# Side-chain choices in a minibinder for a bleomycin resistance protein

Alanines on an exposed helix give a binder little to grip. This site on the bleomycin resistance protein from Comamonas combines such a surface with leucines and a polar, partly charged border, so a partner must cover nonpolar groups while accommodating their polar neighbours. The structures and binding effects described here are a structure prediction model's presumably reasonable guesses, not measurements.

Target sequence: MNEHKPVFISTTPVLASLDMARTVAFYARVLGARTVHAQPGEYAIVSLGGLELHFWACQDPEIPRQTSCRIQVAGIAALHAQCLAENAVHPNGGLRQQPWGTQEFSLLDEDGNCVTFYETHPAAAAA

Starting binder, 84 residues: RSLAEQERELREHLADLRRQVIEALKTFPREEWRENFEIFVAAVMRVMSRAVRRTGSKALQRSLKEIAKESRREFEEAFEELMA

Structure prediction before any mutation:
């Protein structure tokens, strides 16, 4: 009767990089990410403290422009201001309240990957 | 680029960020504006300090103290105007 059922633990975004050294430097500068692994021409891993972002070496510039992920955070106001001051906020993705109860903004990296950060923030109750 | 040009560019960047911070505050309920304003300004100043250090210009780093003080007053004035 007691079969071992799988349990889903977490997820790790894998994004595309056209230049690994540049990508690692961007995430370190903008998000304070630390390099966990870097193999030039193949793969890189950076840590954001509670999660990782992975990057595969890509030669097609269109792929990163179509690659995205969403990351839940706490403290989105500070993160947005930090990204804004580093000119990393997506021009069409500034901080806004969504009707489904999140605040969110999008980071655009130098290769075109789009990382959307969101935080639960209930919209004003129906008044 | 001269020191004066670098200082002007820094002031212009801070002014642009100030406008964007005021717009971002409006995405929060009004009772959260003071707290979020303080968070925004602290983050902006921290990032600007790091960016100035990356230039390697000791003269600009010295100027940053006065420019940051001016900018904090301008941020506060914009916030007071928003609250009015």
């Amino acid at each position: 009767m007691n079969e071992h059922k799988p349990v889903f633990i977490s997820t790790t975004p894998v994004l595309a990089s056209l230049d690994m050294a540049r990508t690692v430097a961007f995430y370190a500068r903008v998000l304070g990410a630390r390099t966990v692994h870097a193999q030039p021409g193949e793969y890189a891993i950076v840590s954001l403290g509670g999660l990782e972002l992975h990057f595969w070496a890509c030669q097609d510039p269109e792929i990163p422009r179509q690659t995205s992920c969403r990351i839940q955070v706490a403290g989105i106001a500070a993160l947005h201001a930090q990204c804004l001051a580093e000119n990393a906020v997506h021009p069409n993705g500034g901080l806004r309240q969504q009707p489904w109860g999140t605040q969110e903004f999008s980071l655009l990296d130098e290769d075109g990957n789009c990382v959307t950060f969101y935080e639960t923030h209930p919209a004003a109750a129906a008044a | 680029r001269s020191l004066a040009e670098q200082e002007r560019e820094l002031r212009e960047h801070l002014a642009d960020l100030r406008r964007q911070v005021i717009e971002a505050l409006k995405t929060f309920p009004r009772e959260e504006w003071r707290e979020n304003f303080e968070i925004f300004v602290a983050a902006v100043m921290r990032v600007m300090s790091r960016a100035v250090r990356r230039t390697g210009s000791k003269a600009l780093q010295r100027s940053l103290k006065e420019i940051a003080k001016e900018s904090r007053r301008e941020f506060e004035e914009a916030f007071e105007e928003l609250m009015a």

The binder's first helix lies against target L84, A85 and L95, and the following loop reaches target Q103 and H121. Its second helix runs along target A77 to E86. This binder is the initial working design, and all mutations are in the binder.

## 1. F28Y

F28Y is predicted to be deleterious. Binder F28 sits in the loop against target L95 and Q103, and with tyrosine the model cannot place the binder confidently. The added hydroxyl may be hard to accommodate there.

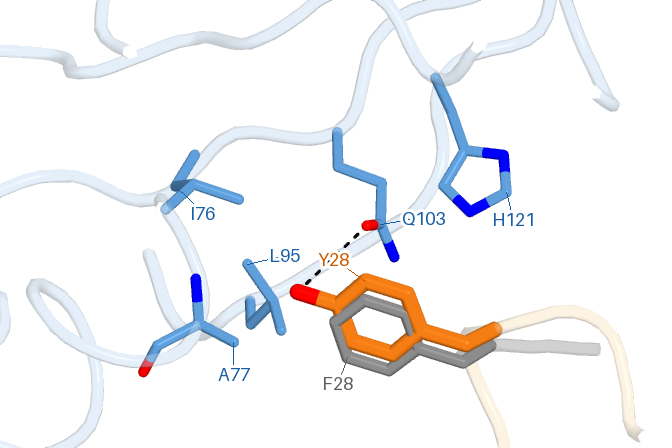
F28Y near target L95, Q103 and H121, with the old side chain gray, the new one orange and target residues blue. Each close-up shows one of several predicted models, with close polar atoms joined by dashes; the discussion ignores those that don't recur across predictions.

## 2. F28L and E32T

The candidate with F28L and E32T is a poorer predicted binder. It gives up both the loop's aromatic ring and the second-helix glutamate that hydrogen-bonds to target H121. Its docking is uncertain, and either mutation could be responsible.

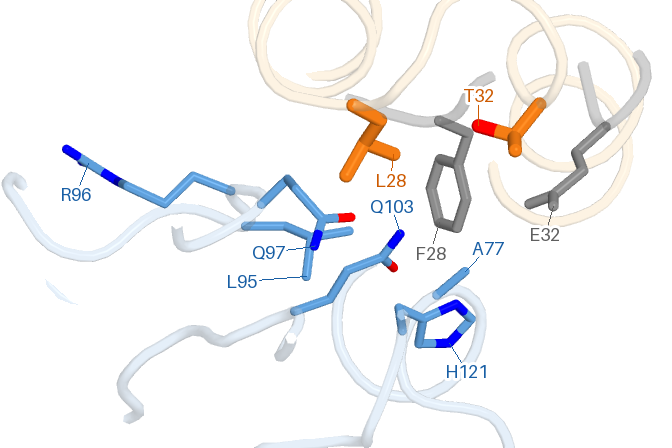
F28L and E32T near target L95, Q103 and H121.

## 3. F40D and V44M

Together, F40D and V44M are predicted to be strongly deleterious. On the second helix, F40 covers target A77 and A81, while V44 grazes target A85. No reliable complex emerges. A charge beside alanines or the longer methionine could be at fault, but the pair does not separate these effects.

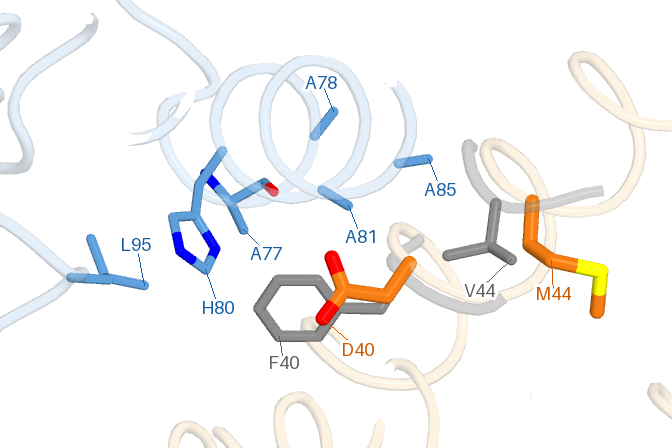
F40D and V44M laid onto the earlier design's pose, near target A77, A81 and A85.

## 4. A43L and V47Y

With A43L and V47Y, the candidate is predicted to bind far worse. Binder A43 meets target A81, and V47 rests on target Q82, A85 and E86. Enlarging both may hold the helices apart, although the model offers no trustworthy arrangement in which to check this.

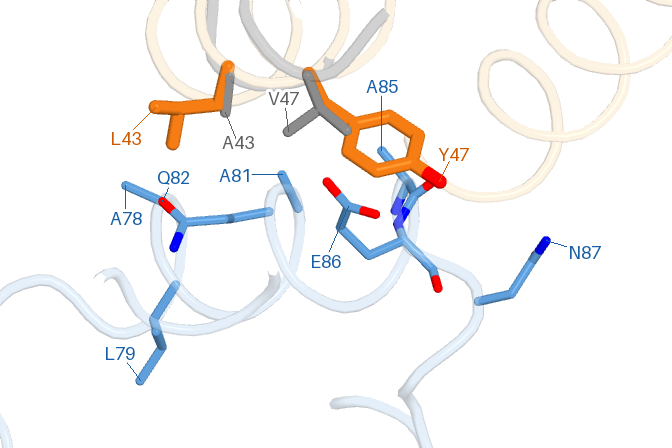
A43L and V47Y laid onto the earlier design's pose, near target A81, Q82, A85 and E86.

## 5. F28N

F28N gives a much poorer predicted binder. A small polar amide replaces the ring lying against target L95 and Q103, and the binder's position becomes uncertain. The penalty exceeds tyrosine's, suggesting that a broad nonpolar surface matters here.

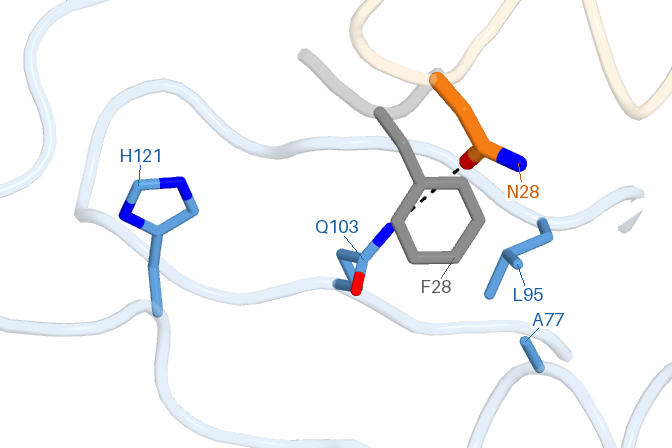
F28N beside target A77, L95, Q103 and H121.

## 6. E32H

E32H is predicted to weaken binding. Glutamate hydrogen-bonds to target H121, whereas the histidine candidate has no dependable placement. Histidine can form hydrogen bonds too, but may lack the reach or charge that suits this partner. The starting binder remains the working design.

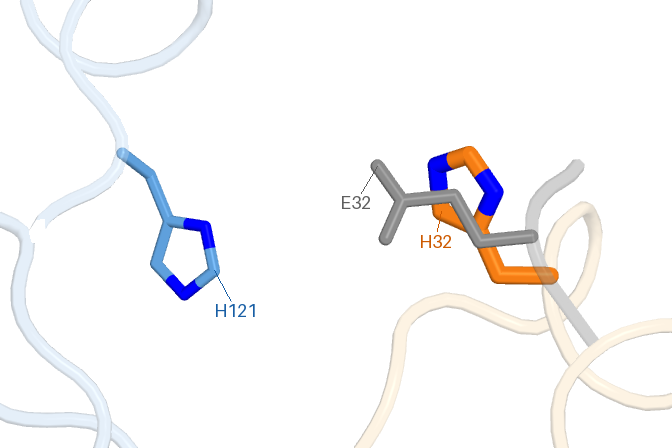
E32H beside target H121.

## 7. L17V

L17V is predicted to be strongly beneficial. On the first helix, leucine touches target L84 and A85, while valine keeps only L84. Elsewhere, binder H13, F40 and A43 gain contacts with target N87, L95 and A78, respectively, and binder R54 no longer sits close to the like charge of target R29. Binder P29 and M48 lose their contacts with target H121 and A85.

The shorter side chain plausibly lets the whole binder settle more favorably. This candidate becomes the working design.

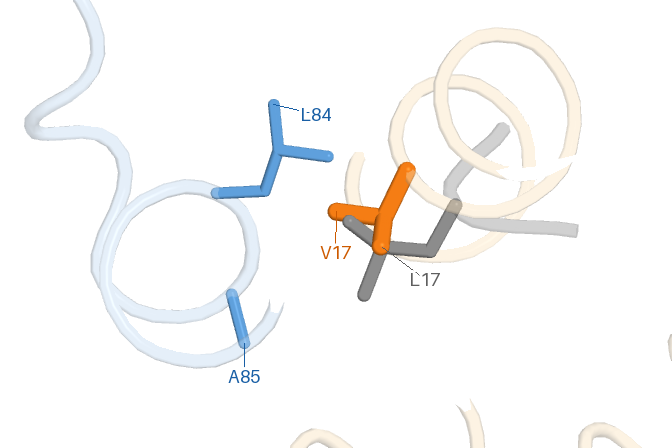
L17V beside target L84 and A85.

## 8. R50K

R50K is predicted to be neutral. The second-helix arginine forms a salt bridge with target E86, while lysine finds no lasting partner and binder R54 comes against target R29. The bridge may contribute little overall, as is common for exposed charge pairs. The working design keeps R50.

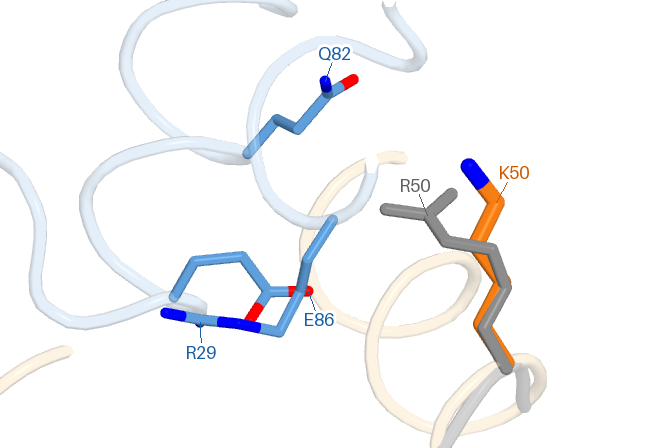
R50K near target R29, Q82 and E86.

## 9. V47A

The V47A candidate is predicted to bind far worse. Valine spans target Q82, A85 and E86, but alanine reaches only Q82. Among other shifts, binder T27 loses its backbone hydrogen bond with target Q103, and binder R54 again approaches positively charged target R29. Valine's branched side chain may help set the alignment of the wider interface.

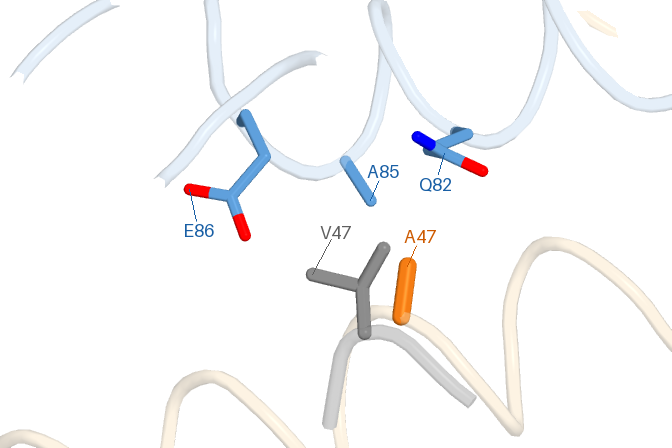
V47A beside target Q82, A85 and E86.

## 10. R54V

R54V makes a much poorer predicted binder. This second-helix arginine only brushes target R29 and E86, and valine makes no consistent contact. Binder R50 gains a hydrogen bond to the backbone of target R29. These small changes do not explain so large a penalty.

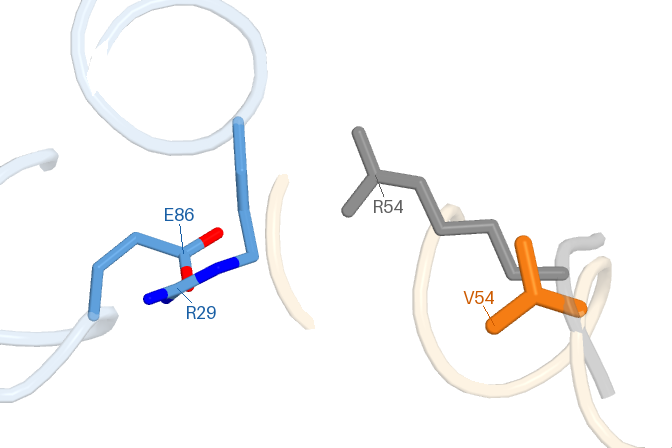
R54V near target R29 and E86.

## 11. V17I and F28M

Combining V17I with F28M is predicted to be strongly deleterious. Isoleucine adds bulk where valine meets target L84, and flexible methionine replaces the ring against target L95 and Q103. The model finds no convincing fit. The result agrees with earlier losses at binder position 28, but V17I may contribute too.

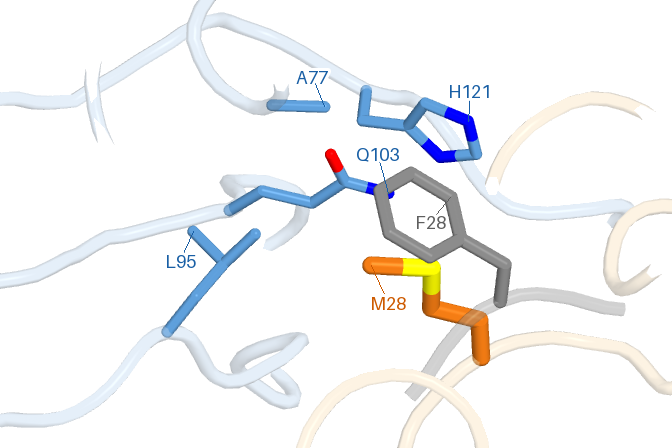
F28M near target A77, L95, Q103 and H121.

## 12. F40W

With F40W, predicted binding is far worse. In the working design, F40 fits against target A77, A81 and L95, while the tryptophan candidate cannot be positioned reliably. Its larger ring system may need more room than the helices allow.

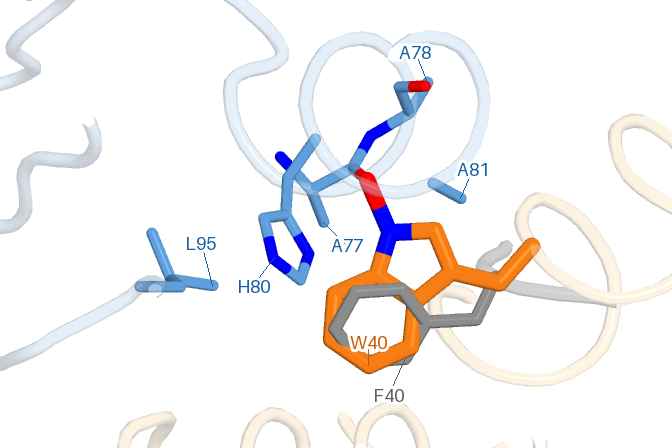
F40W near target A77, A81 and L95.

## 13. E32G

E32G is predicted to be strongly deleterious. It removes the side chain that hydrogen-bonds to target H121 and leaves the docking unresolved. Glycine also tends to destabilize helices, which could explain why it fares worse than histidine did.

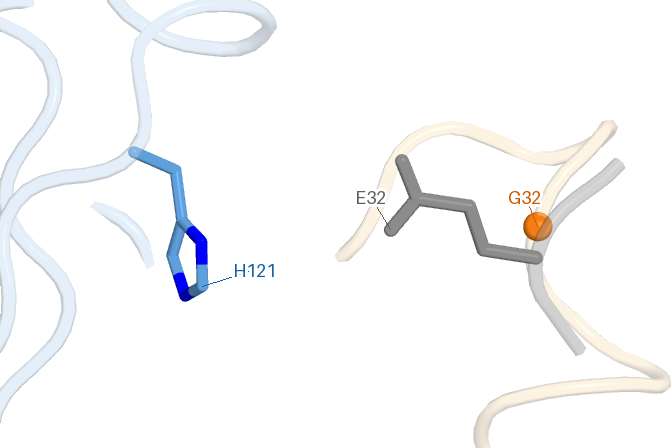
E32G beside target H121.

## 14. I39A

I39A yields a better predicted binder. Isoleucine on the second helix lies against target A77 and A78, whereas alanine just skims A78. Binder F28 and P29 now meet target H121, and binder A43 moves from target A81 to Q82. Packing of binder H13 against target N87, and of V44 against target A85, is lost.

Less bulk may let the loop approach more closely. The working design now carries L17V and I39A.

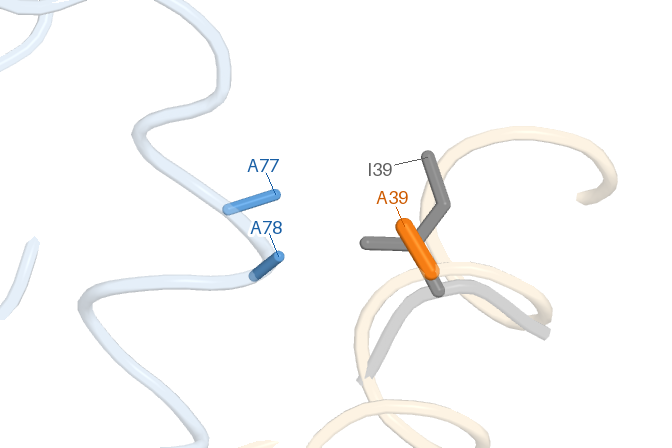
I39A beside target A77 and A78.

## 15. H13E and R54M

The candidate with H13E and R54M is predicted to bind far worse. On the first helix, H13 rests on target A85 and hydrogen-bonds to its backbone, while R54 lightly touches target R29 and E86. No well-defined complex results. Glutamate could not donate a hydrogen bond to a backbone carbonyl, but replacing R54 alone was already costly with valine, so neither mutation can be singled out.

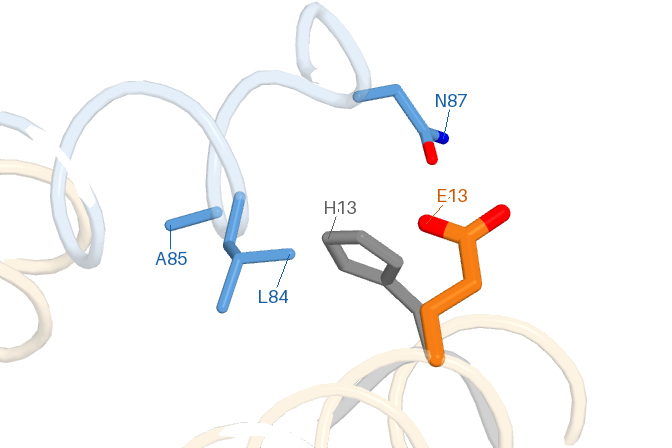
H13E laid onto the earlier design's pose, near target L84, A85 and N87.

## 16. Q20M

Q20M is predicted to be deleterious. At this first-helix position, glutamine and methionine both lie against target L84, so the contacts do not explain the difference. A more hydrophobic side chain is not automatically favored beside a leucine.

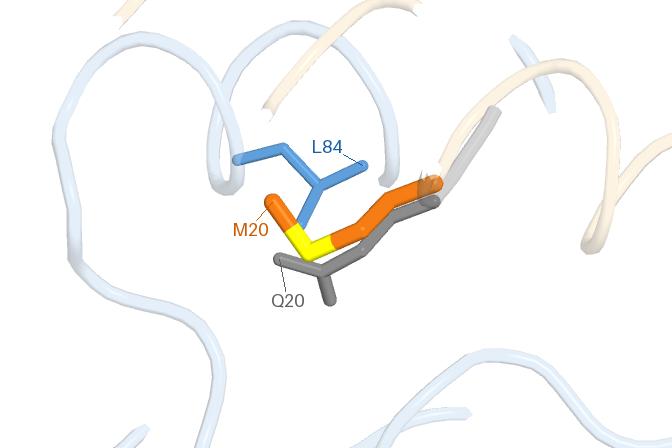
Q20M beside target L84.

## 17. E32D

E32D produces a poorer predicted binder. Aspartate keeps the charge but loses the hydrogen bond to target H121, probably because it is one methylene shorter. New contacts from binder H13, F28 and V44 to target N87, A77 and A85, respectively, apparently do not compensate.

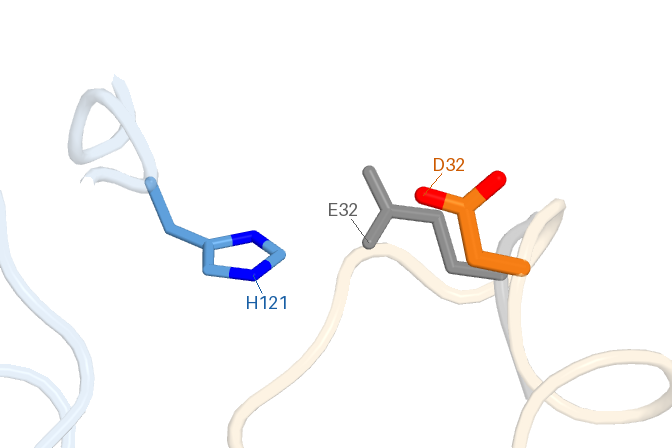
E32D beside target H121.

## 18. F40S and A51R

Together, F40S and A51R are predicted to be strongly beneficial. Serine trades the ring's contacts with target A77, A81 and L95 for a hydrogen bond to the A77 backbone. Farther along the second helix, R51 grazes target A85, where alanine had no regular partner. Binder V21 and V44 now reach target A81, and binder F28 meets target A77.

A small, uncharged residue at position 40 may let its neighbours close in, which would also fit the poor results with tryptophan and aspartate. Neither mutation is tested alone, however, so the gain belongs to the pair. Both enter the working design.

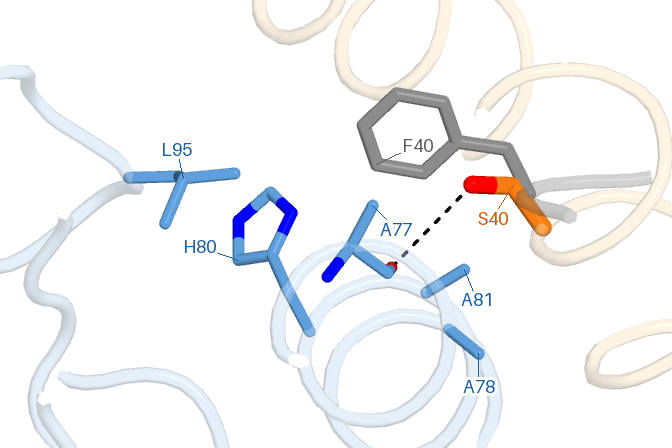
F40S near target A77, A81 and L95.

## The best design and what the target favors

The best candidate carries L17V, I39A, F40S and A51R. It is predicted to bind far better than the starting binder, and its interface is modelled with confidence.

Final sequence: RSLAEQERELREHLADVRRQVIEALKTFPREEWRENFEASVAAVMRVMSRRVRRTGSKALQRSLKEIAKESRREFEEAFEELMA

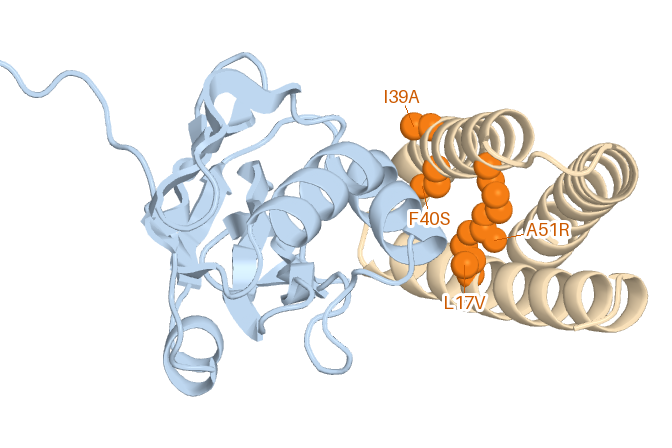
The final complex, with the target pale blue, the binder pale orange and side chains that differ from the start shown as orange spheres.

The predictions favor compact side chains against the target's alanine-rich helix: binder V17 by target L84, A39 and A43 by target A78, and S40, introduced together with R51, at the target A77 backbone. Trimming has a limit, since binder position 47 does much better with valine spanning target Q82, A85 and E86 than with alanine.

Around the binder's loop, they favor phenylalanine at 28 against target L95 and Q103, and glutamate at 32 to reach target H121. They also favor keeping binder Q20 and R54, for reasons the contacts leave unclear, while position 50 accepts arginine or lysine.

The predictions argue against tryptophan at binder position 40, polar replacements at 28, and shorter or uncharged side chains at 32. On the weaker evidence of paired mutations, they also discourage extra bulk at 43 and 47 and a negative charge at 13 or 40.